The target was a bacterial protein annotated as an ATPase, possibly a single domain of it. The binding site ran from an exposed strand edge, flanked by aromatic residues, to a helix carrying several charged side chains and a phenylalanine.

Target sequence: MKDRTIHITREFDTPHELVFDAFTAPEKISQWWGPNGFTTTTKSMEFNVGGEWIFTMHGPDGTYYPNRVVYTEIKHPELLKYDHFAGYKKDGKPPHFKQTITFEEVNGKTKVEMNLLFPTPKKRHEAAEFGAIEGGHQTLSRLAEFLEKNNSTDNH

The starting design was a 71-residue minibinder: MRLAVEVEKDGDDYILRIYRMAPDAPPGGPRTFIAKVRVTVDDLRRAAREIEPENFYEIVAYIAKQVAARQ

Predicted structure:
């Protein structure tokens, strides 16, 4: 299955509960989700197994992209799995990819590993060809910026 | 022109469902269907060579705008 997978990893200077929590609420994930130049708005979010995150990605050119995520496994604060679909509503089509995200804490820092599983090696290689690896790194960089902004700590 | 684009896989190809949005419509608001187009990987590569995109969505937006302009 390695030839169907894109693997993206990044370390954060934030405890893994806080990194995980950035994915769990619409007011948080909407602030950072997406490649550079995109903004995200949430239509609805039920953060539980079988629940859906229905959202819109707004491209820098003004184009909208309806998206839907269905959560398949949640192990707070170390594991998140979901299926990623196009469009707002279920249409019986298979997901674009399946996502596994792990959050491993070592010495107060968090290693995040994102694993995108595609239906075939051909689809994995096409996703990589069209920028999925760079987009994933951009998304994690924006997560890092969000965490730094929202976890800035002043000594009193 | 504000477009909404749903990208669906259909075998080896991609299906773009392209909608026009009112300028002031909220996300998920009313939208008018414009077109459904089949896009092959070769179509994506051709567009990518022309615009040198940073990501998949940039290619999709380019194709969707070309399609919408011809309607």
């Amino acid at each position: 299955m390695k030839d169907r997978t894109i693997h993206i990893t990044r370390e954060f200077d934030t405890p893994h509960e806080l990194v995980f929590d950035a994915f769990t609420a619409p007011e948080k994930i909407s602030q950072w989700w997406g490649p550079n130049g995109f903004t995200t708005t949430t239509k609805s979010m039920e953060f539980n197994v079988g629940g859906e995150w229905i959202f819109t990605m707004h491209g820098p050119d003004g184009t909208y992209y309806p998206n839907r995520v269905v959560y398949t496994e949640i192990k707070h604060p170390e594991l998140l799995k979901y299926d990623h679909f196009a469009g707002y509503k279920k249409d019986g089509k298979p997901p674009h990819f399946k996502q596994t995200i792990t959050f491993e804490e070592v010495n107060g820092k968090t290693k995040v590993e994102m694993n995108l599983l595609f239906p075939t090696p051909k689809k994995r290689h096409e996703a990589a060809e069209f920028g999925a690896i760079e987009g994933g790194h951009q998304t994690l960089s924006r997560l890092a910026e969000f965490l730094e902004k929202n976890n800035s700590t002043d000594n009193h | 022109m504000r477009l909404a684009v749903e990208v669906e896989k259909d075998g080896d190809d991609y299906i773009l469902r392209i909608y026009r949005m009112a300028p002031d419509a909220p996300p998920g608001g009313p939208r008018t269907f414009i077109a459904k187009v089949r896009v092959t990987v070769d179509d994506l590569r051709r567009a990518a060579r022309e615009i040198e995109p940073e990501n998949f969505y940039e290619i999709v937006a380019y194709i969707a705008k070309q399609v919408a302009a011809r309607q």

In the starting model, the binder's first strand paired with the backbone of target Y64, while its two helices gathered around target F130. All structures and outcomes here were computed, so statements about binding describe the quality of a predicted interface, untested by experiment. In each round, a script made replacements in the parent sequence, the best design up to that point.

## Round 1: R31K + E54Y

R31K + E54Y scored below the parent sequence. Binder R31 had only grazed target P66 and Y88, and binder E54 target G131 and Q138. The variant could not be placed reliably, and such faint contacts did not explain why.

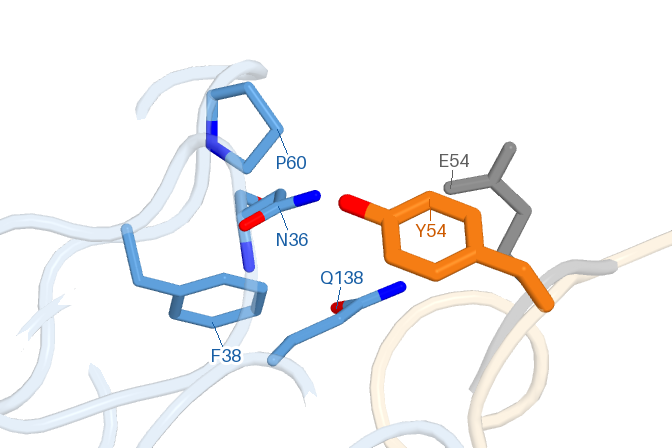
E54Y overlaid on the parent's pose, with the old side chain gray, the new one orange, and target N36, F38, P60 and Q138 blue. The close-ups each come from a single predicted structure, whose polar contacts are dashed; the discussion ignores those that don't recur across predictions.

## Round 2: D12T + Y14W + L44F

D12T + Y14W + L44F was a predicted loss, with no dependable pose. Binder D12 had formed a salt bridge with target K122, Y14 a hydrogen bond with target E126, and L44 a packing contact with target F130. Losing the charge or the tyrosine hydroxyl may have mattered, as may the added bulk.

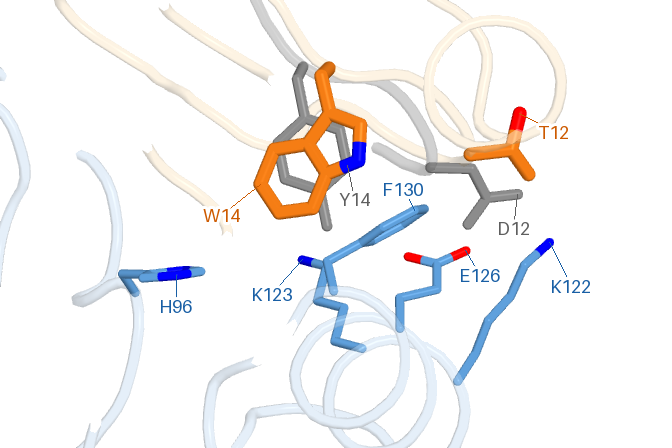
D12T and Y14W near target H96, K122, K123, E126 and F130.

## Round 3: Y14M + M21Q + Y57P

Y14M + M21Q + Y57P made a poorer predicted binder whose position was uncertain. Binder Y57 had rested against target F38, M57 and Y65, and its backbone had hydrogen-bonded to the last. Proline lacks both the aromatic ring and a backbone NH. The other replacements also put contacts with target E126 and Y64 at risk.

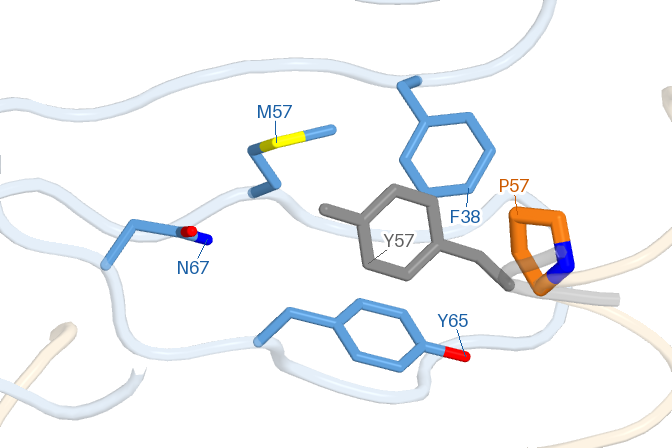
Y57P overlaid on the parent's pose, with target F38, M57, Y65 and N67.

## Round 4: D12S + F56S

D12S + F56S was inferior by the score and gave no reliable complex. Binder F56 had held target F130 through both packing and a backbone hydrogen bond. Serine probably offered too little nonpolar surface there, and at binder position 12 it had no charge to pair with target K122.

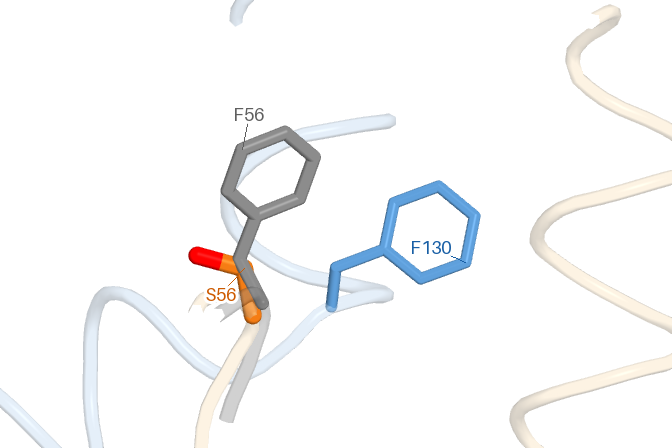
F56S beside target F130.

## Round 5: A4L + V5Y + V7L

A4L + V5Y + V7L was predicted to bind worse. The backbones of binder V5 and V7 had hydrogen-bonded to target Y64 and H96, respectively. Three larger side chains may have crowded this strand pairing, though the model was too uncertain to show it.

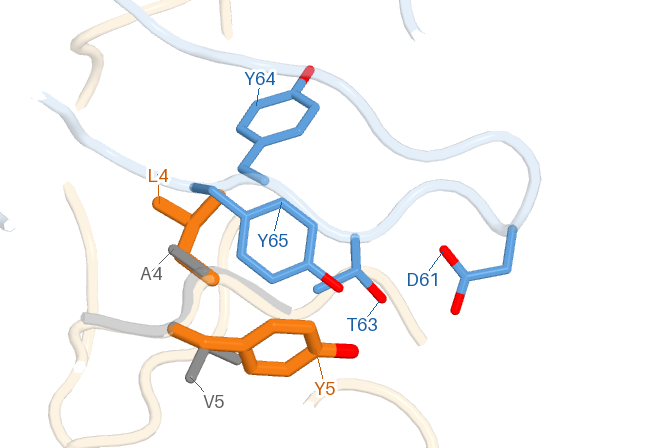
V5Y and A4L overlaid on the parent's pose, with target D61, T63, Y64 and Y65.

## Round 6: R2L + E6M + Y14Q

R2L + E6M + Y14Q scored below the parent sequence, and its placement was unresolved. Leucine could not supply a side-chain hydrogen bond to target Y64 as arginine could. The other replacements may have disturbed binder E6's packing against target P66 and G87, or binder Y14's bond to target E126.

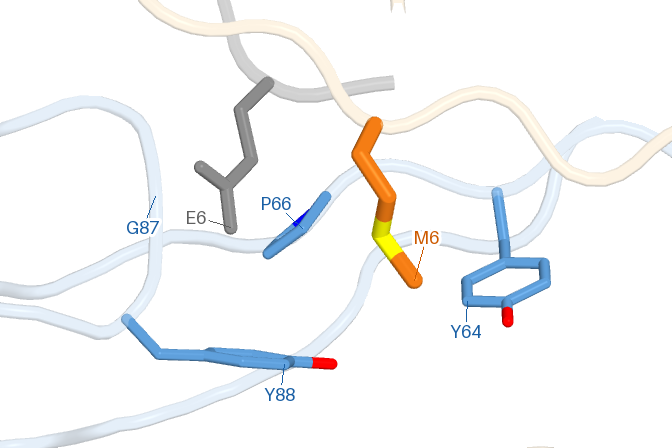
E6M near target Y64, P66, G87 and Y88.

## Round 7: L3A + E6D + R45Q

L3A + E6D + R45Q brought a predicted loss and no trustworthy pose. Neutral glutamine gave up binder R45's salt bridge to target E129. Alanine and aspartate are also weak strand formers, which may have loosened the edge that paired with target Y64.

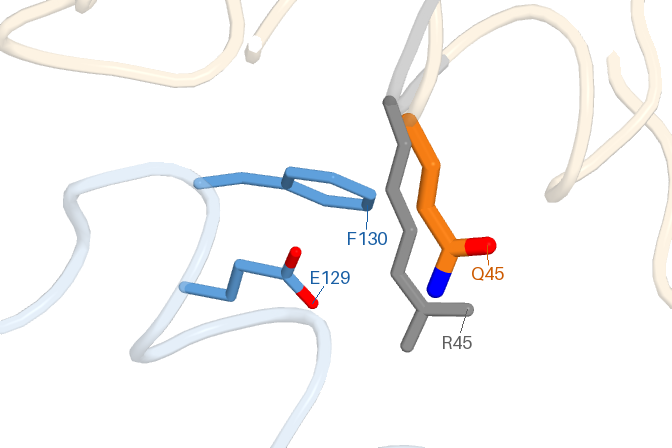
R45Q beside target E129 and F130.

## Round 8: L3Q + K65E

With L3Q + K65E, the design was a poorer predicted binder and could not be positioned with confidence. Binder K65 had formed a salt bridge with target D61, so glutamate plausibly turned attraction into repulsion. Binder L3 had bonded through its backbone, leaving glutamine's effect unclear.

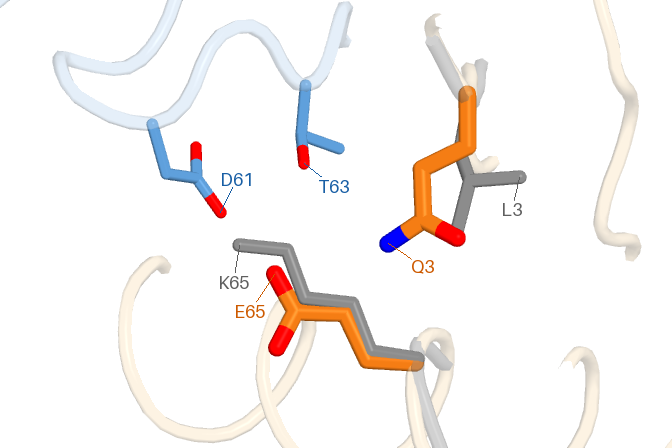
L3Q and K65E overlaid on the parent's pose, with target D61 and T63.

## Round 9: Y57I + I59M

Y57I + I59M was inferior by the score, with an unreliable pose. Both new side chains were hydrophobic, which suggested that shape mattered too, either where binder Y57 had met target F38, M57 and Y65 or where binder I59 had met target F130.

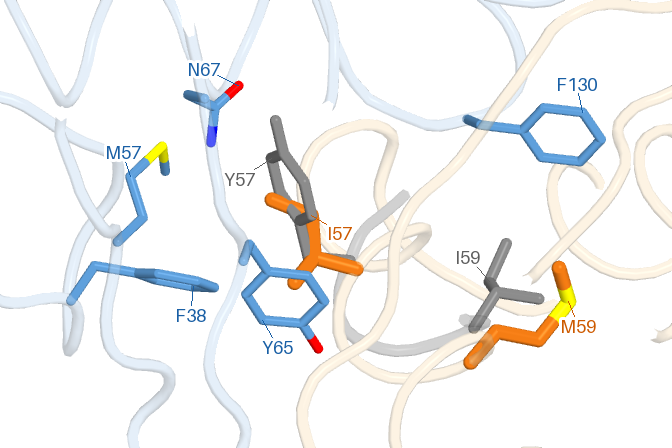
Y57I and I59M overlaid on the parent's pose, with target F38, M57, Y65 and F130.

## Round 10: R45M + N55I

R45M + N55I was predicted to bind worse, and no clear binding mode emerged. Methionine might have mimicked binder R45's packing against target F130, but not its salt bridge with target E129. Binder N55 had only brushed the target, though isoleucine could have strained its loop.

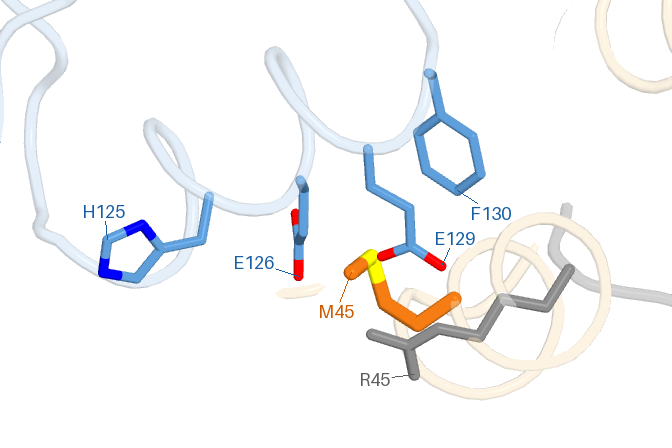
R45M overlaid on the parent's pose, with target H125, E126, E129 and F130.

## Round 11: Y14F + R45Y + Y57R

Y14F + R45Y + Y57R scored below the parent sequence, which therefore remained the starting design. The replacements removed a hydroxyl facing target E126 and a positive charge facing target E129, and put a charge by target F38 and Y65. Without a dependable model, none could be singled out.

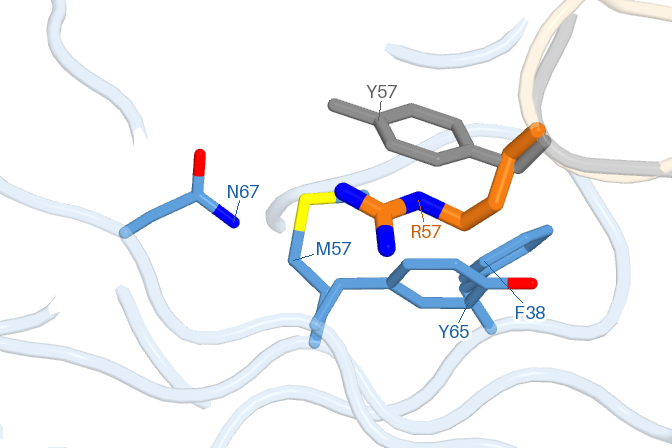
Y57R overlaid on the parent's pose, with target F38, M57, Y65 and N67.

## Round 12: K9S + D13E

K9S + D13E was a large predicted gain and became the parent sequence. Binder K9 had packed against target H96 and K123 and hydrogen-bonded to the backbone of the former, whereas serine hardly reached either. Binder E13 gained a backbone hydrogen bond to target K123.

Elsewhere, binder A4, Y14 and P27 gained packing against target Y64, E126 and T56, respectively, while binder K65 lost its packing against target D61. Removing a long, positive side chain beside target K123 may have let the binder settle more closely, but the two replacements were not tested separately.

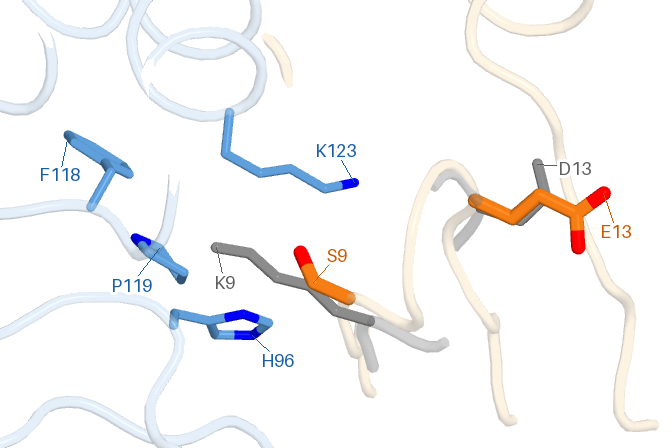
K9S and D13E near target H96, F118, P119 and K123.

## Round 13: A4S + E13D + E54R

A4S + E13D + E54R scored above the new parent sequence and was carried forward. Binder S4 touched target Y64 more lightly than alanine had, while binder V5 gained packing against target T63. The restored aspartate at binder position 13 kept the backbone bond to target K123, so that bond did not require glutamate. Binder R54 made no lasting contact, and the source of the gain remained unclear.

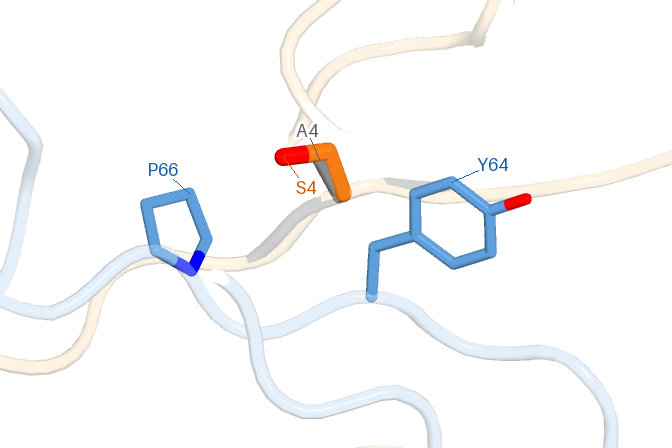
A4S beside target Y64 and P66.

## Round 14: V41A + Y57E

V41A + Y57E gave a poorer predicted binder. Binder A41 still packed against target E126, and binder E57 kept its contacts with target F38 and Y65 but not M57. Binder V5 and Y14 lost packing, and binder G28 lost a backbone bond to target K43. New packing by binder N55 and A61 apparently did not compensate.

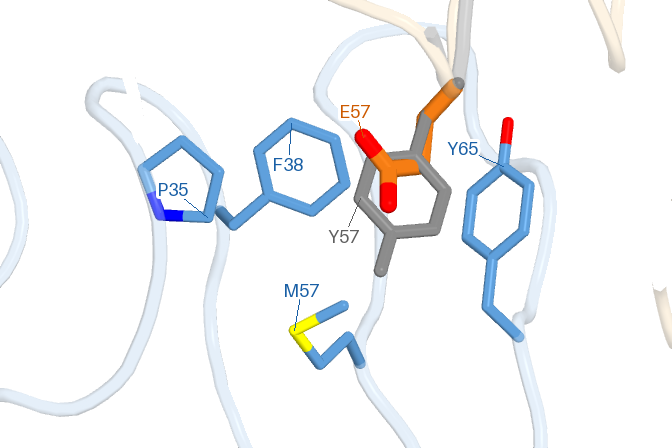
Y57E among target P35, F38, M57 and Y65.

## Round 15: L3I + L44F + Y57D

L3I + L44F + Y57D scored far below the parent sequence. Binder I3 added packing against target T63, binder F44 still met target F130, and binder D57 no longer packed against target M57. Farther away, binder G11 and D13 lost their backbone bonds to target K123. A short carboxylate beside aromatic rings, or extra bulk at position 44, may have shifted the binder.

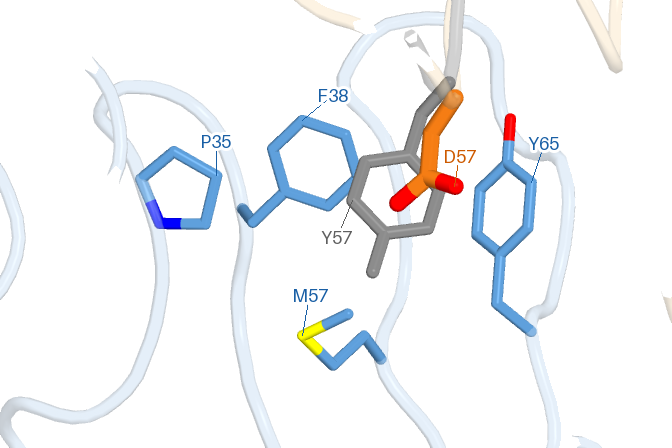
Y57D among target P35, F38, M57 and Y65.

## Round 16: R20E + Y57E + A61G

R20E + Y57E + A61G scored about level with the parent sequence and was not kept. Here binder E57 retained all of tyrosine's partners, including target M57, perhaps through its methylene groups. Binder positions 20 and 61 made little or no contact. New packing of binder N55 against target F38 may have helped offset the loss of binder V7's bond to target H96.

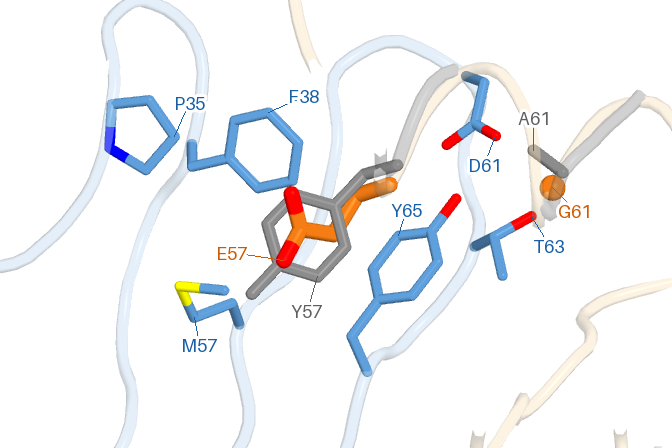
Y57E and A61G near target F38, M57, D61, T63 and Y65.

## Round 17: E6F + E8V + N55G

E6F + E8V + N55G produced a large predicted loss, with no credible placement. Binder E8 had formed a salt bridge with target K93, despite lying near target D91, and valine could not replace it. Phenylalanine may also have crowded target P66 and G87, while glycine may have loosened the binder's loop.

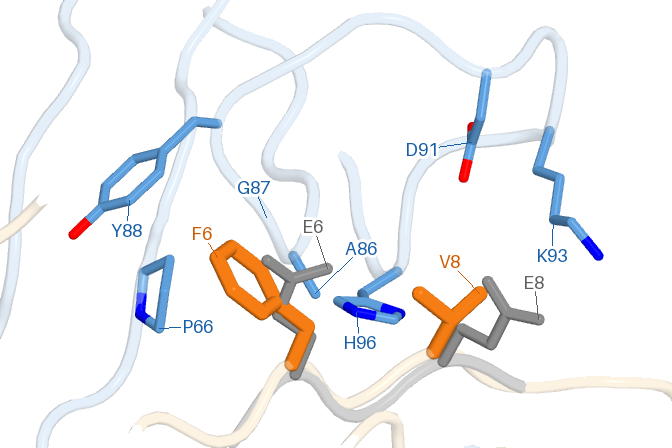
E6F and E8V overlaid on the parent's pose, with target P66, G87, Y88, D91, K93 and H96.

## Round 18: G28D + Y57E + E58N

G28D + Y57E + E58N left predicted binding essentially unchanged, so the parent sequence stayed. Binder D28 lost glycine's backbone bonds to target K43 and Y88, although binder P27 picked up one to the latter. Binder N58 only skimmed the surface. Binder E57 lost packing against target M57, so that loss alone was unlikely to explain round 14.

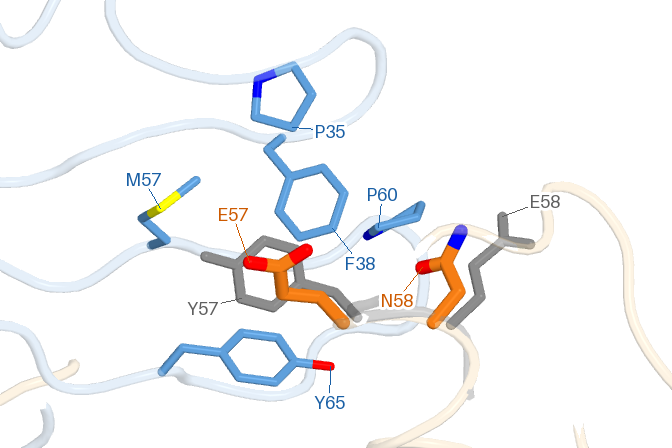
Y57E and E58N near target P35, F38, M57, P60 and Y65.

## The final design

The best design came from round 13. It differed from the start by A4S + K9S + E54R and was predicted to bind far better.

Final sequence: MRLSVEVESDGDDYILRIYRMAPDAPPGGPRTFIAKVRVTVDDLRRAAREIEPRNFYEIVAYIAKQVAARQ

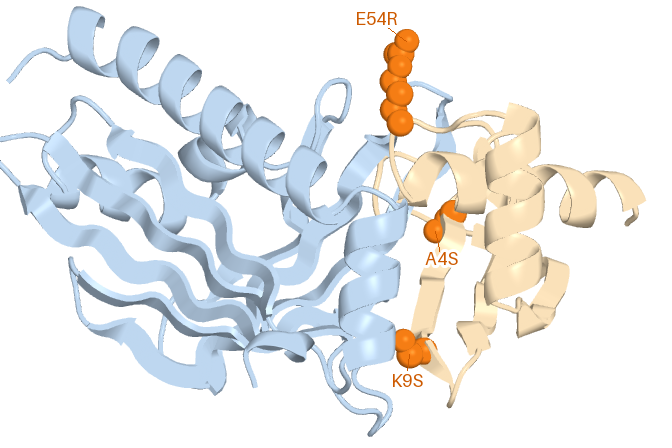
The final complex, with the target pale blue, the binder pale orange and side chains that differ from the start as orange spheres.

## What the target wanted

The predictions favored a binder anchored by backbone hydrogen bonds: positions 3 and 5 to target Y64, position 7 to target H96, and positions 11 to 13 to target K122 and K123. The best designs had a small serine instead of lysine at binder position 9. Because replacements always came in groups, each side-chain preference was an inference.

Around target F130, the predictions favored the hydrophobic binder residues L44, F56 and I59. Polar partners lay nearby and along the rim: binder Y14 for target E126, R45 for target E129, E8 for target K93 and K65 for target D61. Binder position 57 appeared to need a side chain that could pack against target F38 and Y65. Tyrosine served, and glutamate was tolerated in two of three combinations.

The changes to avoid, judging by the poorer predicted binders, were removing or reversing those paired charges, replacing binder Y14, reshaping the cluster around target F130, and loading the binder's first strand with bulky side chains.